# Fitting a minibinder to a DUF3828 protein

A tyrosine on one of the target's helices gives this site its most distinctive feature: an aromatic ring to lie against, tipped with a hydroxyl that can form hydrogen bonds. The target is a DUF3828 domain-containing protein from Phyllobacteriaceae, and its partner here is a helical minibinder of 63 residues.

Target sequence: MRLIAATLGIVVLAQGTAFAQDDVTVPYVQAFCSLGTVDGGSGRAYLATPELGEAIRTAMAENARLQEADPQEKPPLGDGVPWQSFQDVAPACEPGAVTTEGERLVAEVKYSFPDSPGSGWIDRLVLVKAPDGVLYVDDVRFGDTGEDETLRKTLAEAFSQ

Starting binder: MSEEEYQRFVDELNAEADRLEAAGVSNDDIIAALLRIIIPKASQMTTDQFKSVISRVLDRFMQ

Backbone model:
């Protein structure tokens, strides 16, 4: 996974091969990006579906319990919810392409380092439309792994063993 | 947004926050409501403006 990152981040301006017209996900990705720079990204949970929110709460409660039980050892989720493939705060975070998967919208979150244009990575928000018409984050897919590495899986599997 | 437009938006957002507090709405529900006002305006703001207004809401209502 890390060995491939050196080939990502290419800026190909003409690569907007399928711009969704009026991309409704852009404001939500922008909010996700902005929330990532405040209070360690903890406010990102306000964008979550109820189901993802419960997964987060359950995992963080267990992480805190283990930290209290053994203060000498870092708990499985460390300092908080692992919203990103890499926990470093990239200088730039911005929307990318969007695709439709059934009733879900899958929107790119492009993390980059302007001083090193070939560096960076792309994660994806899985967005669902709630009955009130608002989009909510139901999962985060890390890198180009599809559903193999996701926030939901990370939270569910962190305490196995 | 111009600085004047942005300040007017912030003033309106604060007034809405005050109204929700007076009505007894929980802090979590206030944060959620205010984010839903902010997010549709994101394309009209600079990145710094957007970060600032989100930070203001979280600083005020998040424990």
């Amino acid at each position: 996974m890390r060995l491939i990152a050196a080939t990502l981040g290419i800026v190909v301006l003409a690569q907007g091969t399928a711009f969704a017209q009026d991309d409704v996900t852009v404001p939500y990705v922008q909010a996700f990006c902005s929330l990532g720079t405040v209070d360690g990204g903890s406010g990102r949970a306000y964008l979550a579906t109820p189901e993802l929110g419960e997964a987060i709460r359950t995992a963080m409660a267990e992480n805190a319990r283990l930290q209290e039980a053994d203060p000498q050892e870092k708990p499985p989720l460390g300092d908080g919810v692992p919203w990103q493939s890499f926990q470093d705060v990239a200088p730039a975070c911005e929307p990318g392409a969007v695709t439709t998967e059934g009733e879900r919208l899958v929107a790119e979150v492009k993390y980059s380092f302007p001083d090193s244009p070939g560096s960076g990575w792309i994660d994806r928000l899985v967005l669902v439309k709630a009955p009130d018409g608002v989009l909510y984050v139901d999962d985060v897919r890390f890198g180009d792994t599809g559903e193999d590495e996701t926030l939901r899986k990370t939270l569910a599997e962190a305490f196995s063993q | 947004m111009s600085e004047e437009e942005y300040q007017r938006f912030v003033d309106e957002l604060n007034a809405e926050a005050d109204r929700l507090e007076a009505a007894g709405v929980s802090n979590d529900d206030i944060i959620a409501a205010l984010l839903r006002i902010i997010i549709p305006k994101a394309s009209q703001m600079t990145t710094d403006q957007f970060k600032s207004v989100i930070s203001r809401v979280l600083d005020r209502f998040m424990q």

At the start, binder Asp28, Ile31, Leu35 and Met62 gather around that tyrosine, Tyr46. The binder's second and third helices also lie along the target stretch from Pro27 to Val38.

Every structure and effect described here comes from a model's prediction of the complex, not from measurement. Each design is made from the best one so far, called the working design, and compared with it.

## 1. Position 43

What follows from changing the binder's serine 43 to leucine?

Predicted binding is greatly reduced. Ser43, on the second helix, has no steady contact with the target, and the leucine variant cannot be placed with confidence. A small polar side chain may suit this spot better than a larger nonpolar one, but no lost contact explains the result.

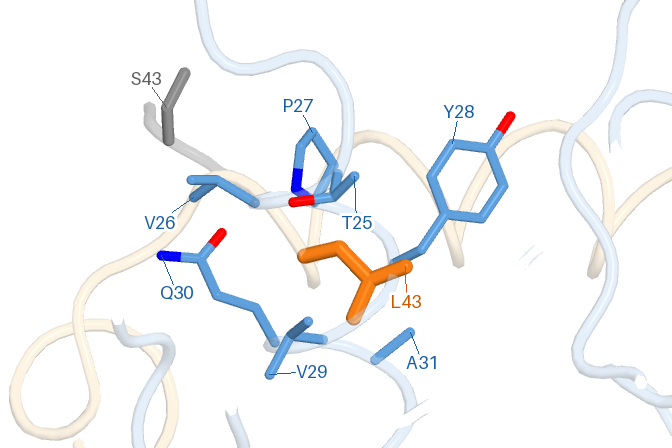
Serine 43 to leucine, overlaid on the earlier pose near target Pro27 and Gln30, with the old side chain gray, the new one orange and target residues blue. In every panel, a dashed line is a polar contact in that particular model; the text counts only contacts that most of the models share.

## 2. Position 39

How does the binder fare with isoleucine 39 changed to tyrosine?

It ranks worse. Ile39 reaches from the second helix to target Pro27, Tyr28 and Ala31, whereas the tyrosine variant has no reliable pose. A long ring with a polar tip probably fits this largely nonpolar patch less well.

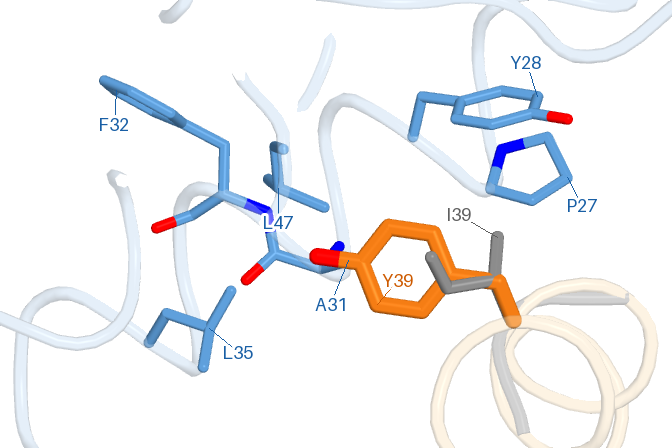
Isoleucine 39 to tyrosine, overlaid on the earlier pose beside target Pro27, Tyr28 and Ala31.

## 3. Positions 39 and 55

What if isoleucine 39 to leucine is combined with serine 55 to tryptophan?

The design ranks far worse, and its placement is uncertain. Leucine moves the branch point of the side chain facing target Pro27, Tyr28 and Ala31. Tryptophan adds a large ring system on the third helix, where Ser55 only grazes target Val38. Either could spoil the fit, and their effects cannot be separated.

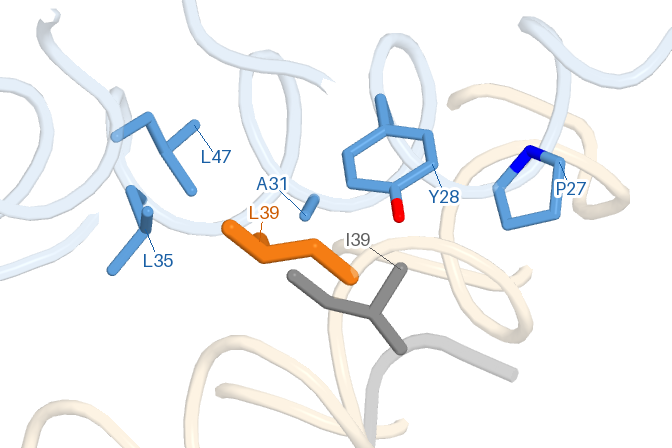
Isoleucine 39 to leucine, overlaid on the earlier pose beside target Pro27, Tyr28 and Ala31.

## 4. Position 31

What is the effect of changing isoleucine 31 to valine?

It is predicted to impair binding severely. Ile31, on the second helix, rests against target Tyr46, and with valine no convincing complex emerges. Valine keeps the branching but is a carbon shorter, which suggests that reaching the tyrosine matters.

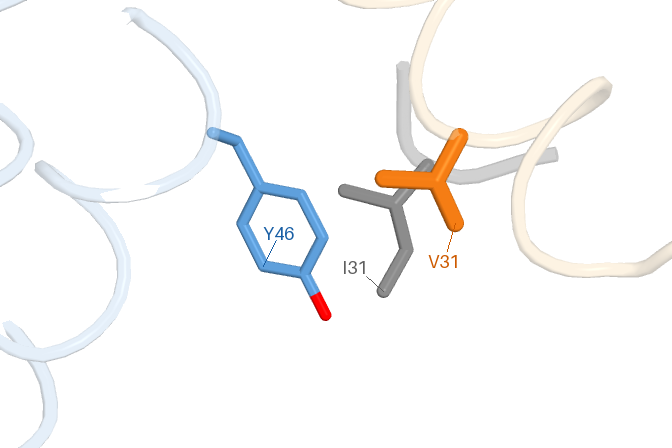
Isoleucine 31 to valine, overlaid on the earlier pose next to target Tyr46.

## 5. Positions 51 and 54

How do lysine 51 to serine and isoleucine 54 to methionine perform together?

Predicted binding is sharply reduced. On the third helix, Lys51 brushes target Ser34 and Thr37, while Ile54 sits against target Ala31 and Leu35. The variant has no dependable pose. Losing lysine's reach or exchanging compact isoleucine for flexible methionine could each be responsible.

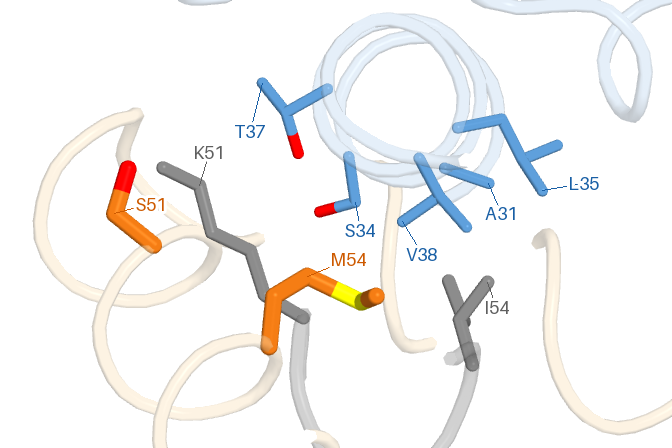
Lysine 51 to serine and isoleucine 54 to methionine, overlaid on the earlier pose near target Ala31, Ser34, Leu35 and Thr37.

## 6. Position 35

Where does changing the binder's leucine 35 to methionine leave the design?

It ranks worse, so the starting sequence remains the working design. This second-helix leucine lies against target Tyr46, while the methionine's contacts cannot be assigned reliably. Both are hydrophobic, so shape or flexibility is the likelier cause.

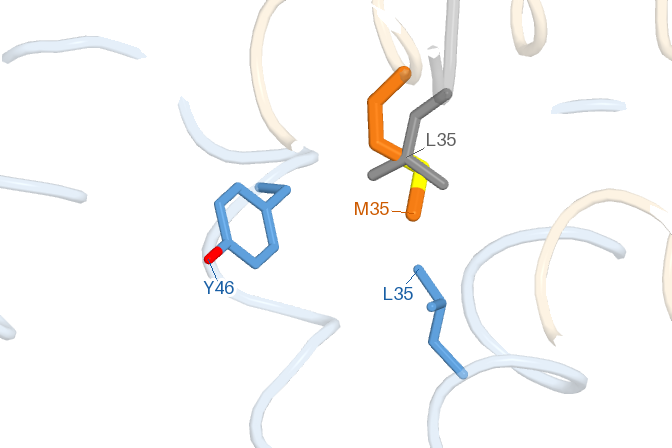
Binder leucine 35 to methionine, with the target's Leu35 and Tyr46.

## 7. Position 32

What comes of changing alanine 32 to arginine?

Predicted binding is greatly improved. Ala32, on the second helix, makes no consistent contact, but Arg32 reaches target Tyr46, and binder Leu35 gives up its contact with that residue. Arginine's long chain and flat, positively charged tip are well suited to an aromatic ring, which may explain the gain. The working design now carries Arg32.

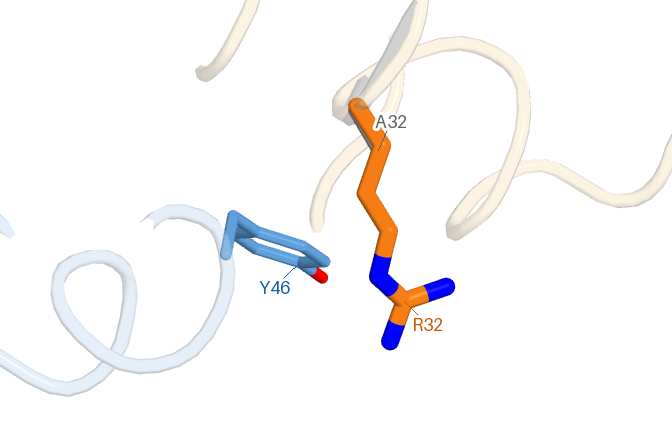
Alanine 32 to arginine beside target Tyr46, with the old binder overlaid on the new pose.

## 8. Position 39

With Arg32 in place, what does changing isoleucine 39 to phenylalanine do?

The design ranks far worse. Isoleucine's fit against target Pro27, Tyr28 and Ala31 gives way to an uncertain arrangement. Phenylalanine lacks the hydroxyl of the tyrosine in design 2, so the ring's size and shape look like the shared problem.

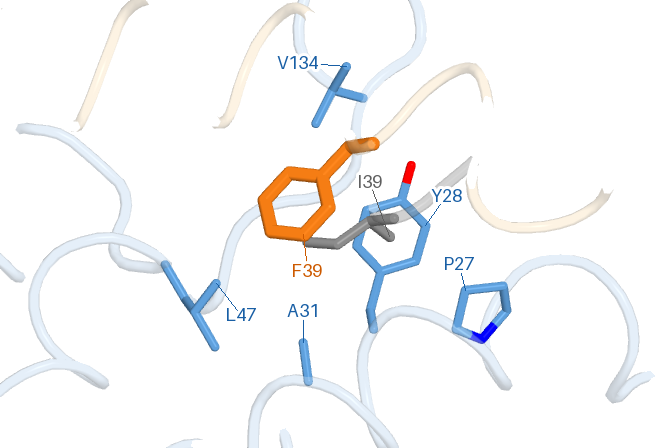
Isoleucine 39 to phenylalanine among target Pro27, Tyr28, Ala31, Leu47 and Val134.

## 9. Position 39

And what does changing isoleucine 39 to valine do?

Predicted binding is again much reduced. Val39 still touches target Pro27, Tyr28 and Ala31, but binder Ile54 loses contact with Ala31. The smaller side chain may fill the space less completely despite keeping the same neighbors. Taken with the other replacements here, this points to a preference for isoleucine's particular shape.

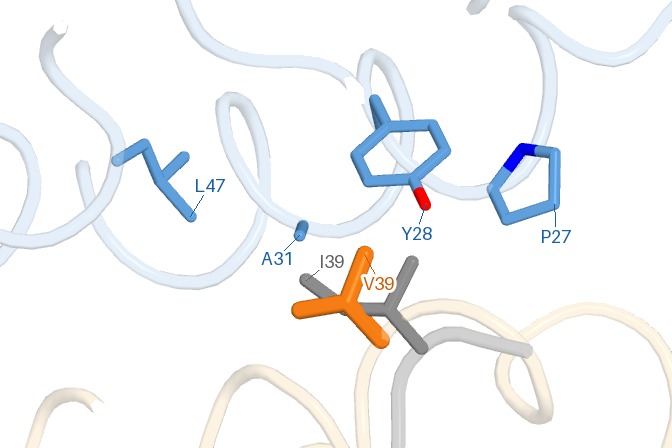
Isoleucine 39 to valine, with target Pro27, Tyr28, Ala31 and Leu47.

## 10. Positions 28 and 37

How does the pairing of aspartate 28 to isoleucine with isoleucine 37 to valine rank?

It ranks far worse and yields no trustworthy pose. Both positions are on the second helix, where Asp28 touches and hydrogen-bonds to target Tyr46 and Ile37 has no lasting target contact. An isoleucine side chain cannot make that bond, a plausible cause, though the change at 37 may contribute.

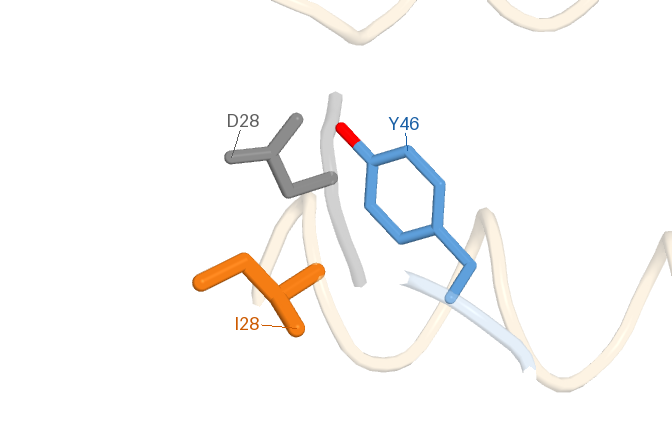
Aspartate 28 to isoleucine next to target Tyr46.

## 11. Positions 32 and 62

What happens when arginine 32 to isoleucine accompanies methionine 62 to glutamine?

The pair is predicted to impair binding greatly. In the working design Arg32 lies on target Tyr46, and Met62, in the binder's terminal loop, touches target Asp39 and Tyr46. The variant's placement is unclear. A shorter residue at 32 and a more polar one at 62 might each loosen the packing around the tyrosine.

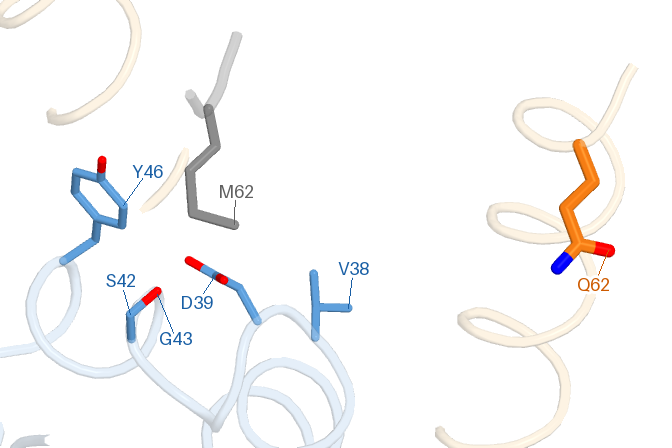
Methionine 62 to glutamine, overlaid on the earlier pose near target Asp39, Ser42 and Tyr46.

## 12. Position 51

How does the working design respond to changing lysine 51 to arginine?

Predicted binding is reduced. Both side chains are positively charged, and each only skims target Ser34, so the contacts do not explain the difference.

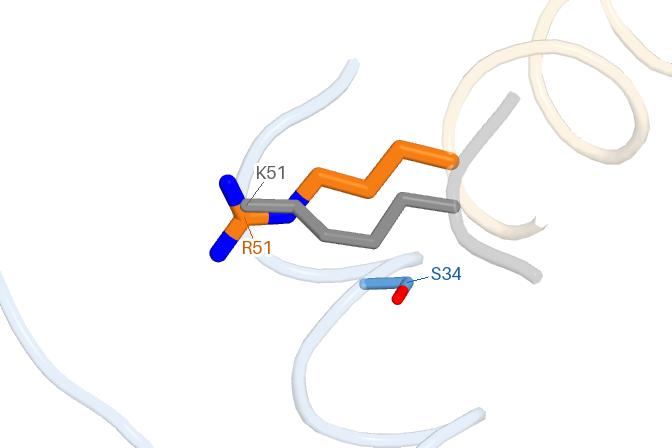
Lysine 51 to arginine beside target Ser34.

## 13. Positions 28 and 31

What results from aspartate 28 to methionine plus isoleucine 31 to phenylalanine?

The design ranks far worse. Both original residues contact target Tyr46, and the variant settles into no credible pose. Methionine gives up aspartate's hydrogen bond, while phenylalanine may crowd the tyrosine. This agrees with designs 4 and 10 without singling out either change.

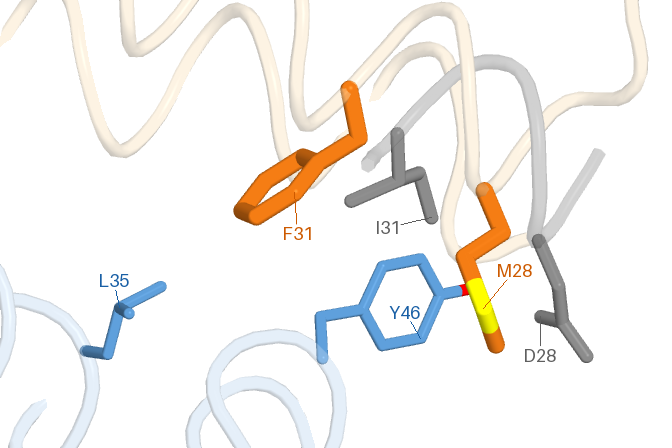
Aspartate 28 to methionine and isoleucine 31 to phenylalanine, with target Leu35 and Tyr46.

## 14. Positions 54 and 55

What if isoleucine 54 to leucine is joined by serine 55 to lysine?

Predicted binding is improved, and the pose shifts. Where Ile54 touches target Ala31 and Leu35, Leu54 keeps only Leu35. Ser55 has no steady partner in the working design, but Lys55 lies against target Val38, presumably using the nonpolar part of its chain.

Elsewhere, binder Leu35 regains target Tyr46, binder Lys51 hydrogen-bonds to target Thr37, and binder Leu58 moves from target Val38 to Gly43. The benefit may come from this reseating, and neither change can be credited alone. Both enter the working design.

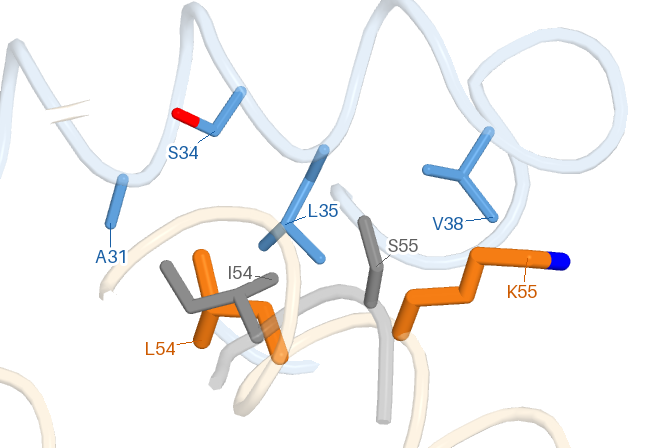
Isoleucine 54 to leucine and serine 55 to lysine, facing target Ala31, Ser34, Leu35 and Val38.

## 15. Position 50

What is the outcome of changing phenylalanine 50 to leucine?

The design ranks better. Phe50, on the third helix, contacts target Gln30, Ala31 and Ser34, and Leu50 retains Gln30 and Ser34. Binder Ser43 now hydrogen-bonds to Gln30, with the backbone also taking part, so the smaller residue may leave room for this polar pairing.

Binder Lys51 trades its hydrogen bond to target Thr37 for simple packing, while binder Ile39 and Leu58 lose touch with target Pro27 and Leu35, respectively. Leu50 is carried forward.

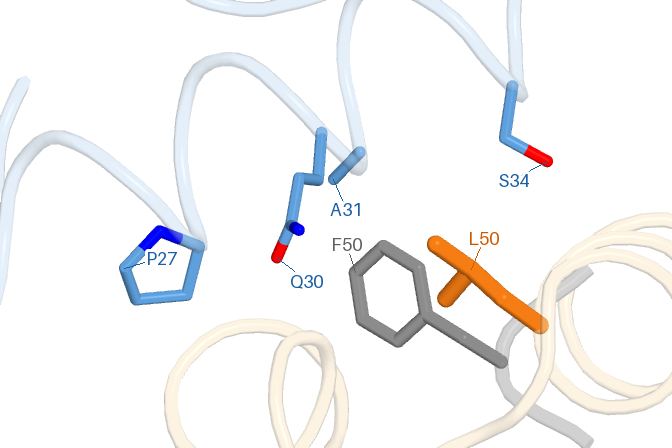
Phenylalanine 50 to leucine, with target Pro27, Gln30, Ala31 and Ser34.

## 16. Position 59

What does changing aspartate 59 to isoleucine bring?

Predicted binding is essentially unchanged. Asp59, on the third helix, sits near the likewise negative target Asp39, whereas Ile59 makes no steady contact. Any repulsion is perhaps too mild for its removal to matter. The working design keeps aspartate.

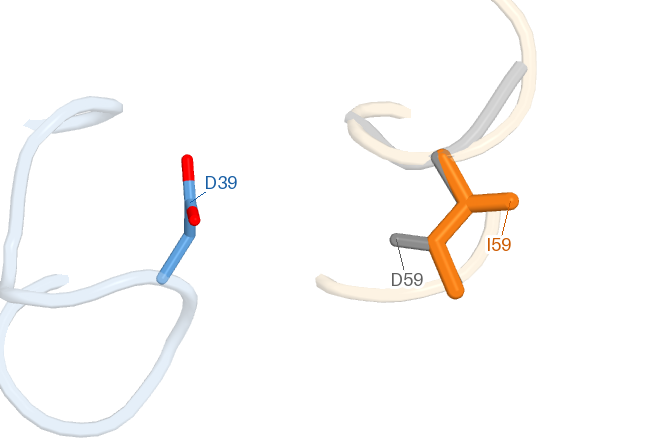
Aspartate 59 to isoleucine near target Asp39.

## What the predictions favor

Design 15 is the best overall, ranking far better than the start, with a confidently predicted interface. It carries alanine 32 to arginine, phenylalanine 50 to leucine, isoleucine 54 to leucine and serine 55 to lysine.

Final binder: MSEEEYQRFVDELNAEADRLEAAGVSNDDIIRALLRIIIPKASQMTTDQLKSVLKRVLDRFMQ

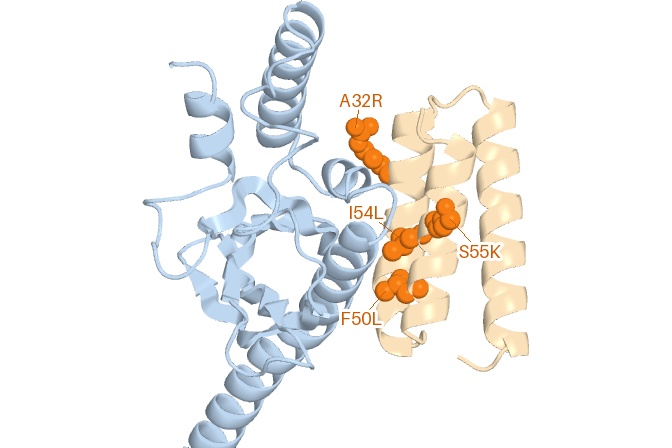
The final complex, with the target pale blue, the binder pale orange and side chains that differ from the start as orange spheres.

The predictions favor a binder that surrounds target Tyr46 with complementary chemistry: a hydrogen-bonding aspartate at 28, isoleucine at 31 and a long arginine at 32, backed by nonpolar Leu58 and Met62. Against target Tyr28 and Ala31, they favor isoleucine at 39. In the final model, binder Arg36 adds a salt bridge to target Asp132 and rests on Val134.

Along the target stretch from Gln30 to Val38, the preferred binder has a small polar serine at 43, leucine at 50, lysine at 51, and leucine 54 paired with lysine 55. Position 59 appears indifferent between aspartate and isoleucine.

The predictions argue against aromatic or smaller residues at 39, shortening 31, methionine at 35, leucine at 43 and, on the evidence of paired changes only, giving up the hydrogen bond at 28. Even swaps within a chemical class can reduce predicted binding, so this target appears to need the matching shape as well as the matching chemistry.